# A minibinder against ribosome-binding factor A

The target was ribosome-binding factor A from Eubacteriales, a protein that helps the small ribosomal subunit mature. Its site spanned β-strands and neighboring helices.

Target sequence: MPSNSNRIDRISEEVTRCLAELLPTVKDPRLSGPMLTVVRCEVTGDLRWCKVFLSVLGSYDEKQLKQGLKSASGFLRREVAHRLSLRYTPELIFVLDDSISRGAHISALINKLDIKPDEEDGNDADAQ

Starting 63-residue binder: SPNGAKIVILSNAQMDDIERRLKRHLAQSPSKAAIRRFLDDLGEESEDAEGMAALLKIALDEQ

The two are predicted to dock like this:
């Protein structure tokens, strides 16, 4: 059954809604200047990472924004895990504005080019 | 693993540099392990590169 291949997509959609509701409630002044909008979230299949794609309207100081997002991340992770009853709390990667399309482009280079598989282990039942 | 989040906000020049360097490695048809070593080194160069390196490692692991 391919239903498990869609489970991560569903979790990602739920995390997107959750963070879209939570992010405006964060009271850190370093996040209050620009308007931050969650475009979407993508959770990895192993649940270790959640990519949070943010659109930013208005001016901001990059160092202040980075510090504010890092400071808020513990609260955001805790609330996501609680609301979605996740066993593992994914770490957050925030990808902002132009870095969304540039990051996706650079990441796609890895997916499109022929990378040699690592040396094959030859895993037989008697491997050692 | 203290205060956790990785952040990807990079200038066009920083992104161009990372893209150029990644393309150079990929042109050599490297192993997955060789690309991972490049990405580990990239992430150690600066806090600014750390988030992008993490993003690229995710892409590598999903391949």
């Amino acid at each position: 059954m391919p239903s498990n291949s869609n489970r991560i997509d569903r979790i990602s959609e739920e995390v997107t809604r959750c963070l879209a509701e939570l992010l405006p409630t964060v009271k850190d002044p370093r996040l209050s200047g620009p308007m931050l909008t969650v475009v979407r979230c993508e959770v990895t299949g192993d649940l270790r990472w959640c990519k949070v794609f943010l659109s930013v309207l208005g001016s901001y100081d990059e160092k202040q924004l980075k510090q504010g997002l890092k400071s808020a991340s513990g609260f955001l992770r805790r609330e996501v895990a609680h609301r979605l009853s996740l066993r593992y709390t994914p770490e957050l990667i925030f990808v902002l504005d132009d870095s969304i399309s540039r990051g996706a482009h650079i990441s796609a280079l890895i997916n499109k080019l022929d990378i040699k598989p690592d040396e094959e282990d030859g895993n037989d039942a008697d491997a050692q | 693993s203290p205060n956790g989040a990785k952040i990807v906000i990079l200038s066009n020049a920083q992104m161009d540099d990372i893209e150029r360097r990644l393309k150079r490695h990929l042109a050599q048809s490297p192993s997955k392990a060789a690309i991972r070593r490049f990405l580990d080194d990239l992430g150690e160069e600066s806090e600014d590169a750390e988030g992008m390196a993490a993003l690229l490692k995710i892409a590598l692991d999903e391949q």

The binder's N-terminal segment paired with the target strand around Phe94, while its first and third helices met the target helix around Ile106. All structures and outcomes here were computed, and none came from an assay. Mutations refer to the binder, and each trial was built on the running best.

## Trial 1: p.Glu19Phe + p.Leu26Ile + p.Gln63Lys

Against the target, these mutations were a large predicted regression from the starting design. Phe19 gave up glutamate's salt bridge to target Arg102 and hydrogen bond to His105. Ile26 lost target Leu109, and Lys63 moved a hydrogen bond from the backbone of target Ile110 to that of Asn111. The polar losses at position 19 were a plausible but unisolated cause.

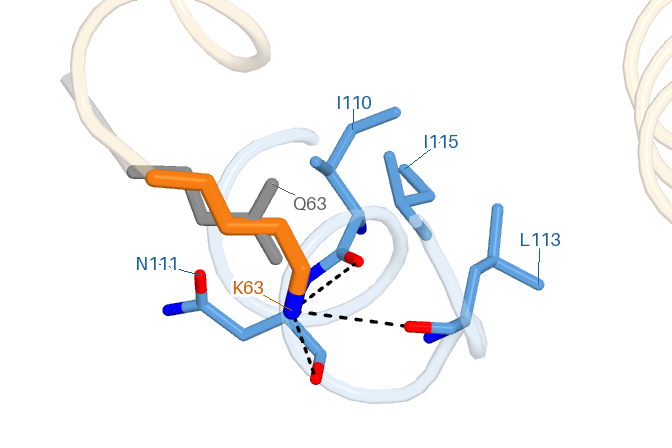
p.Gln63Lys beside target Ile110, Asn111 and Ile115, with the old side chain gray, the new one orange and target residues blue. Each close-up shows one of several predicted models, with close polar atoms joined by dashes; some don't hold up in repeat predictions, and the text doesn't count them.

## Trial 2: p.Leu39Phe

For predicted binding, p.Leu39Phe was detrimental. Leucine had no stable target contact. Phenylalanine reached target Ile110, but binder Leu56 lost target Ser107, so the ring may have disturbed nearby packing.

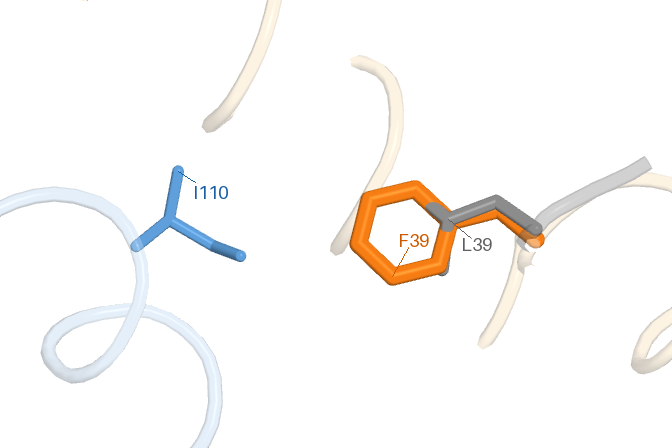
p.Leu39Phe beside target Ile110.

## Trial 3: p.Lys6Pro + p.Ser29Gly + p.Leu55Tyr

When introduced together, these mutations improved predicted binding and became the running best. Tyr55 kept leucine's contacts with target Lys51, Val95 and Gly103 and added Ile93 and Ser107, suggesting that its ring better filled the space between strands and helix. Pro6, lacking an amide hydrogen, lost the backbone bond to target Leu92. Position 29 stayed peripheral. This trial could not apportion the credit.

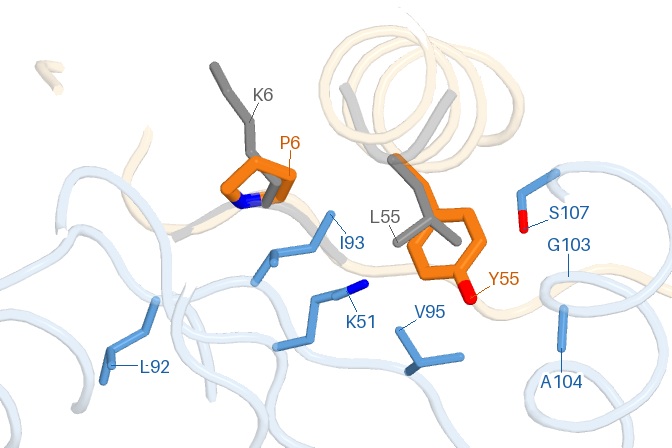
p.Leu55Tyr and p.Lys6Pro among target Lys51, Leu92, Ile93, Val95 and Ser107.

## Trial 4: p.Glu19Arg + p.Ile58Val + p.Glu62Leu

This combination was a large predicted regression from the running best, and its placement on the target was uncertain. Arginine replaced a salt-bridge partner of target Arg102 with a like charge, which may have repelled it. Ile58 had lain against target Trp49 and Ile93, and binder Glu62 against target Thr44, so those mutations could also have contributed.

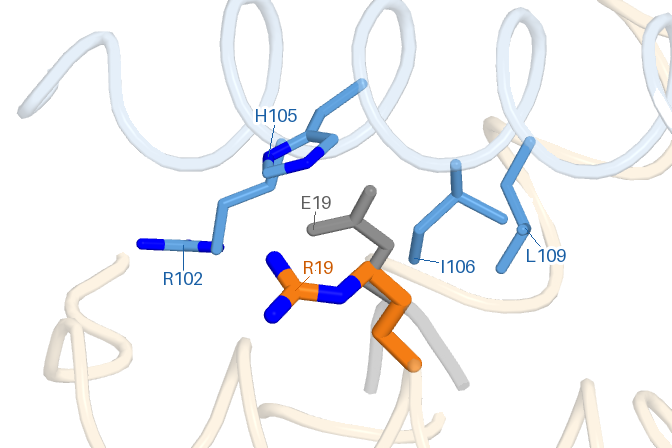
p.Glu19Arg near target Arg102, His105 and Ile106.

## Trial 5: p.Ile9Asn

For predicted binding, p.Ile9Asn was beneficial, and it was carried forward. Isoleucine had touched target Glu62, Lys66 and Leu96; asparagine kept only Leu96. Binder Ala5 gained backbone hydrogen bonds to target Lys70 and Ser73. A polar residue may have suited the charged surroundings better, letting the segment settle.

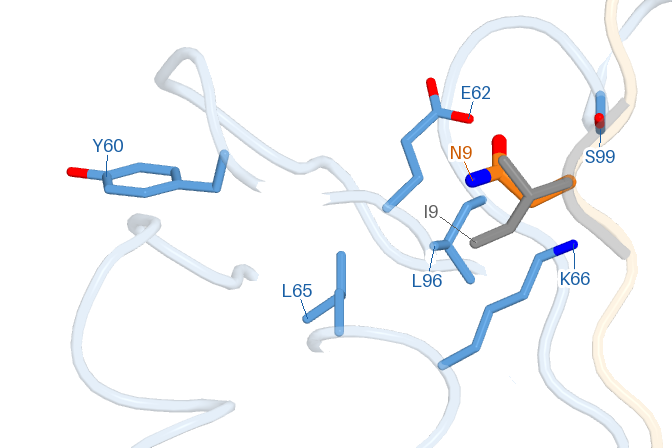
p.Ile9Asn near target Glu62, Lys66 and Leu96.

## Trial 6: p.Tyr55Asn

On its own, p.Tyr55Asn severely impaired predicted binding. Asparagine hydrogen-bonded to target Lys51 and Ser107 and still touched Ile93, but lost Val95 and Gly103. The new bonds apparently could not replace the ring's broad packing.

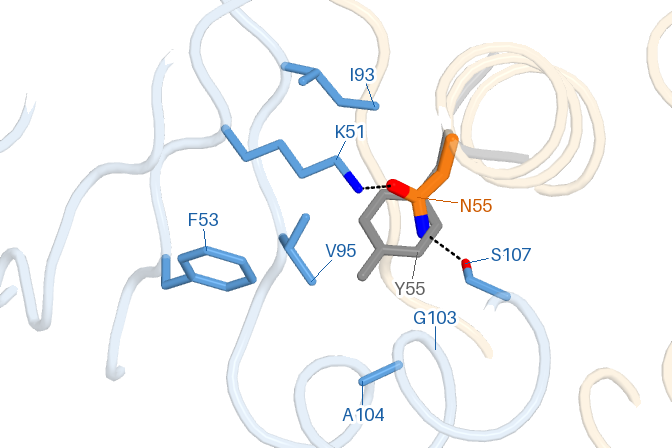
p.Tyr55Asn among target Lys51, Ile93, Val95 and Ser107.

## Trial 7: p.Pro6Lys

This reversion gave essentially no predicted change from the running best, and proline stayed. Lysine restored the backbone bond to target Leu92, while binder Val8, Tyr55 and Ile58 lost target Ile93. The tie suggested that the gain in trial 3 owed little to proline.

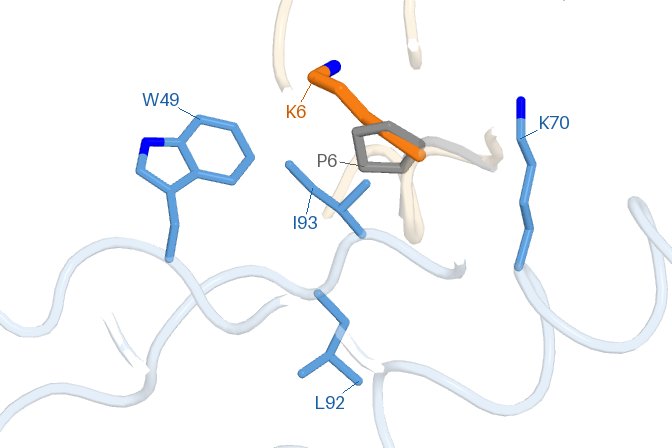
p.Pro6Lys near target Trp49, Leu92 and Ile93.

## Trial 8: p.Leu10Phe

For predicted binding, p.Leu10Phe was strongly detrimental. Both residues bonded to target Ser99 through their backbone, so direct contacts did not explain this. The ring may have shifted its neighbors: binder Met15 lost target Ser99, Tyr55 lost target Ser107, and Asp48 approached the like-charged target Glu62.

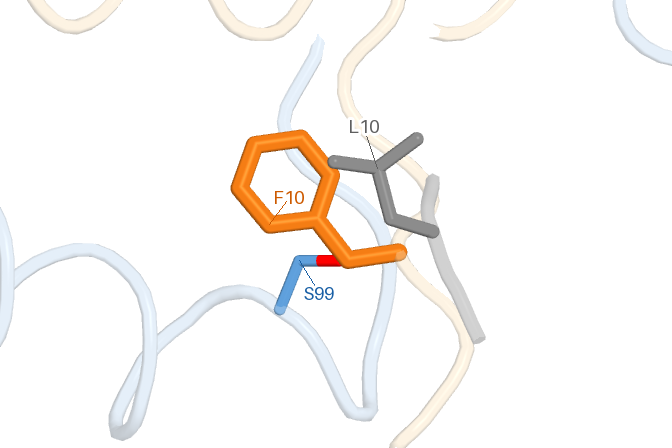
p.Leu10Phe beside target Ser99.

## Trial 9: p.Gly4Ser + p.Asn12Asp + p.Ile35Leu

Together, these mutations had no appreciable effect on predicted binding and were not kept. Positions 4 and 12 still only grazed the target, while Leu35 gained target Ile110. Binder Ala5 lost its bonds to target Lys70 and Ser73, casting doubt on their importance in trial 5.

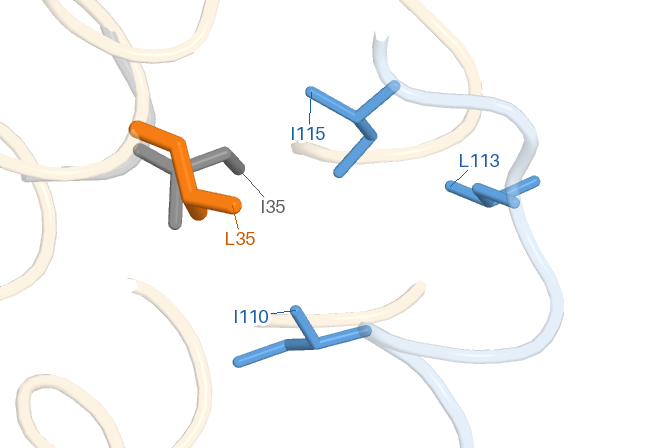
p.Ile35Leu near target Ile110, Leu113 and Ile115.

## Trial 10: p.Val8Glu + p.Leu56Asn + p.Gln63Leu

This set fell far below the running best in predicted binding and yielded no reliable placement. Val8 had rested on target Ile93 and Val95, and Leu56 on target Ile106, Ser107 and Ile110, so polar replacements probably suited neither patch. Leucine also lacked the amide with which Gln63 could bond to the target backbone.

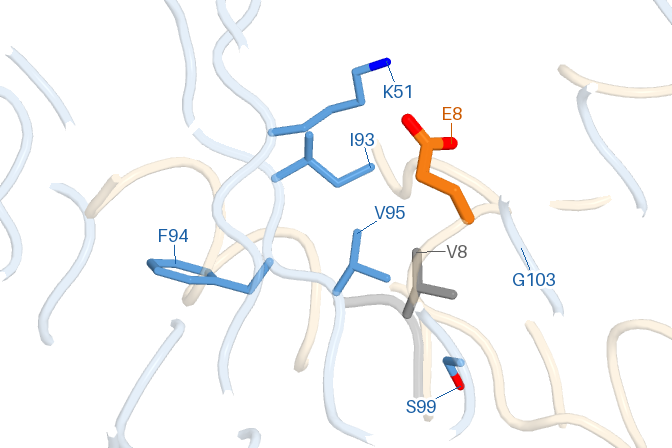
p.Val8Glu near target Ile93, Phe94 and Val95, with the variant laid onto the earlier design's pose.

## Trial 11: p.Leu56Asp

For predicted binding, p.Leu56Asp was highly detrimental, leaving the binder's position unresolved. Burying a carboxylate where leucine had met target Ile106 and Ile110 would likely cost hydration without supplying a compensating charge.

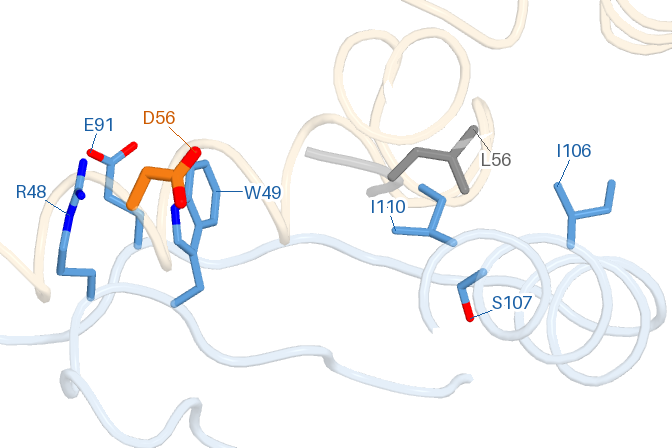
p.Leu56Asp near target Ile106, Ser107 and Ile110, with the variant overlaid on the earlier design's pose.

## Trial 12: p.Ala5Leu

In this binder, p.Ala5Leu greatly impaired predicted binding. Leucine still touched target Leu92 and Phe94, but packing against Lys70 and Ser73 replaced the backbone hydrogen bonds to them. Since trial 9 tolerated losing those bonds, crowding was the likelier cause.

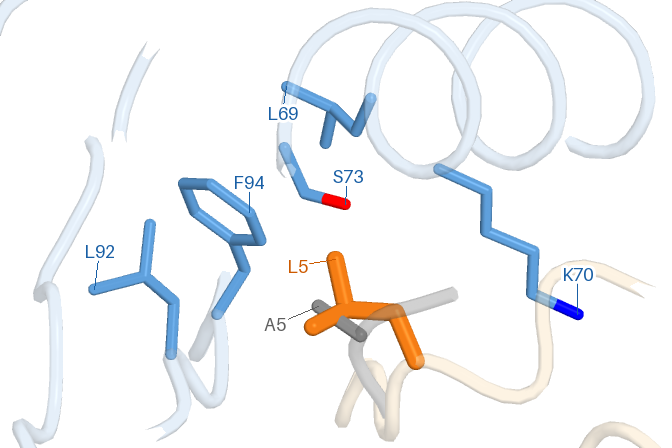
p.Ala5Leu among target Lys70, Ser73, Leu92 and Phe94.

## Trial 13: p.Met15Phe + p.Glu19Met + p.Leu56Val

These mutations were a steep predicted regression from the running best. Phe15 lost target Ser99, Val56 lost target Ser107, and Met19 kept only target Ile106. Both salt bridges to target Arg102, from binder positions 16 and 19, disappeared. New hydrogen bonds to that arginine apparently did not compensate, though no mutation was isolated.

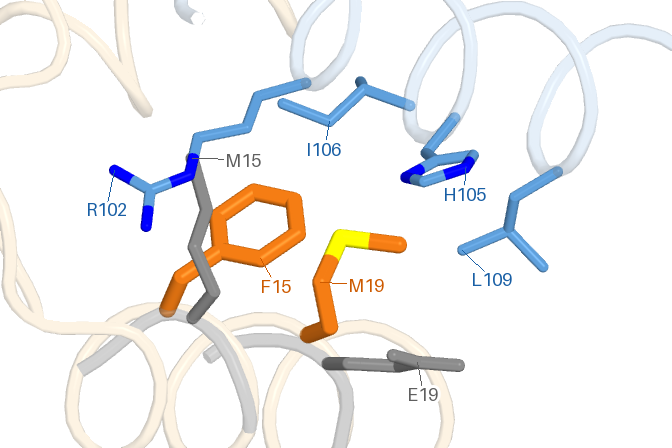
p.Met15Phe and p.Glu19Met near target Arg102, His105 and Ile106, with the old binder laid onto the new pose.

## Trial 14: p.Pro6Lys + p.Asn9Ile + p.Tyr55Ile

For predicted binding, this combination was strongly detrimental. Lys6 and Ile9 recovered their starting contacts, while Ile55 kept target Lys51 and Ile93 but lost Val95, Gly103 and Ser107. Lys6 alone had been neutral, which pointed to the loss of Asn9, Tyr55 or both.

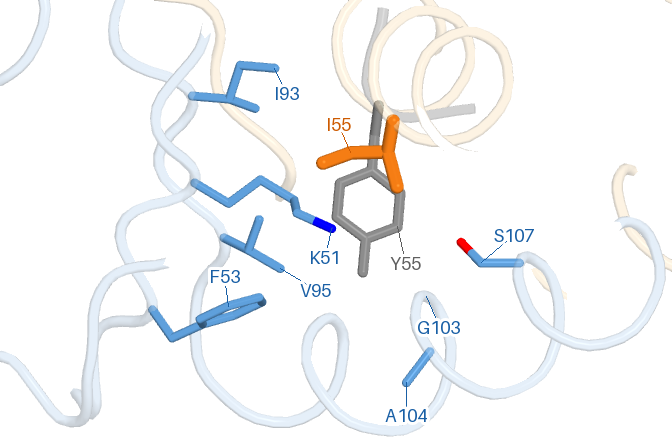
p.Tyr55Ile among target Lys51, Ile93, Val95 and Ser107.

## Trial 15: p.Ser31Asp + p.Asp48Asn + p.Glu62Asp

Introduced together, these mutations impaired predicted binding. Asp31 lost serine's contact with target Lys116, Asn48 traded a salt bridge to target Lys66 for a hydrogen bond, and the shorter Asp62 only brushed target Thr44 and Gly45. Several small losses may have added up.

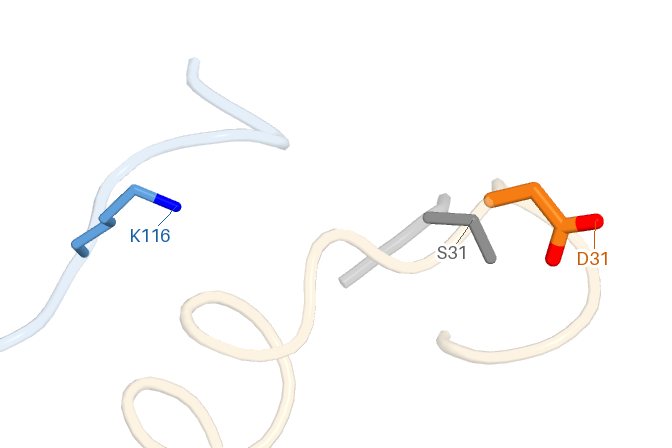
p.Ser31Asp near target Lys116.

## Trial 16: p.Glu47Arg + p.Tyr55Gln + p.Gln63Ile

This set was a large predicted regression from the running best, with no dependable model of the complex. Glu47 had lacked a lasting target contact, whereas Gln63 had bonded to the backbone of target Ile110. Removing the Tyr55 ring was a likely contributor, given trial 6.

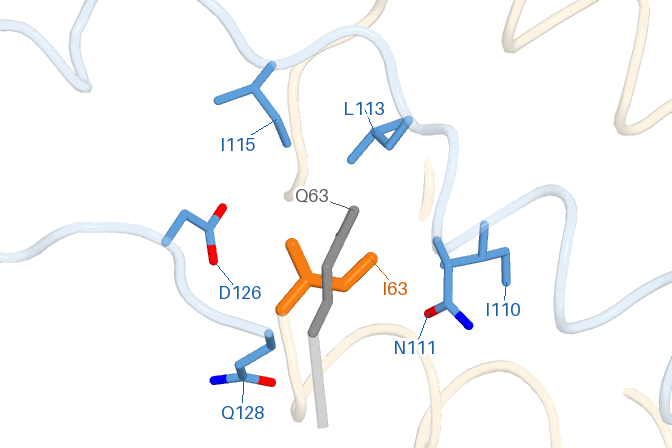
p.Gln63Ile near target Ile110, Asn111 and Ile115, with the variant placed on the earlier design's pose.

## Trial 17: p.Ala5Glu + p.Pro6Ile + p.Met15Tyr

For predicted binding, these mutations were highly detrimental. Glu5 lost alanine's backbone bonds and its packing on target Leu92 and Phe94, and sat near the like-charged target Glu91. Ile6 kept proline's contacts, and Tyr15 added a hydrogen bond to target Ser99. Bulk and charge at position 5 were plausible causes, though untested here in isolation.

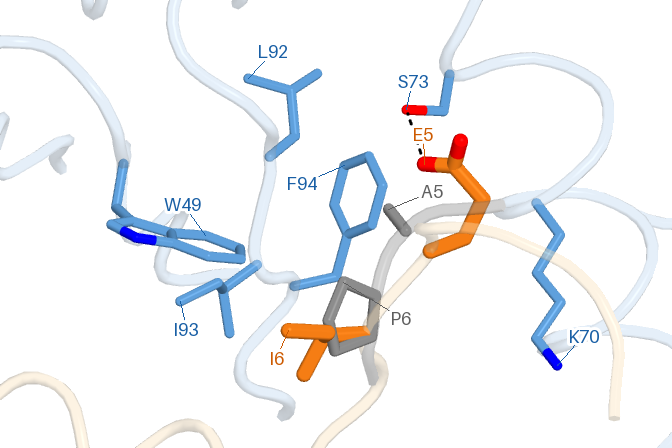
p.Ala5Glu and p.Pro6Ile near target Trp49, Lys70, Ser73 and Phe94.

## Final design

The overall best came from trial 5 and carried p.Lys6Pro + p.Ile9Asn + p.Ser29Gly + p.Leu55Tyr. Its predicted binding was far better than that of the start, and its interface was modelled with confidence.

Final sequence: SPNGAPIVNLSNAQMDDIERRLKRHLAQGPSKAAIRRFLDDLGEESEDAEGMAAYLKIALDEQ

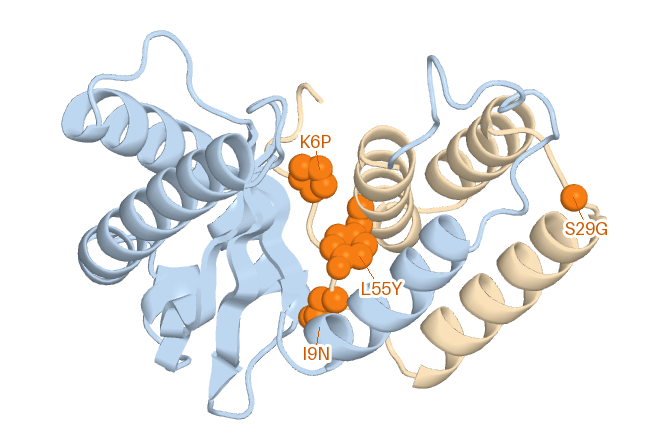
The final complex, with the target pale blue, the binder pale orange and side chains differing from the start as orange spheres.

## What the predictions favored

The predictions favored backbone pairing of binder residues 6 and 8 with target Phe94 and Leu96, supported by nonpolar Ile7 and Val8. Along this segment, they preferred small alanine at 5, polar asparagine over isoleucine at 9, and leucine over phenylalanine at 10. Position 6 accepted proline or lysine.

On the binder's third helix, they favored tyrosine at 55, spanning target Ile93, Val95 and Ser107, and leucine at 56 against target Ile106 and Ile110. Acidic binder residues complemented the target's charges, with Asp16 and Glu19 at Arg102 and Asp48 at Lys66, although the evidence for these came only from combined mutations.

The changes to avoid, by these predictions, were small polar residues at 55, polarity or charge at 56, added bulk at 5, 10 or 39, and probably any loss of the acid at 19.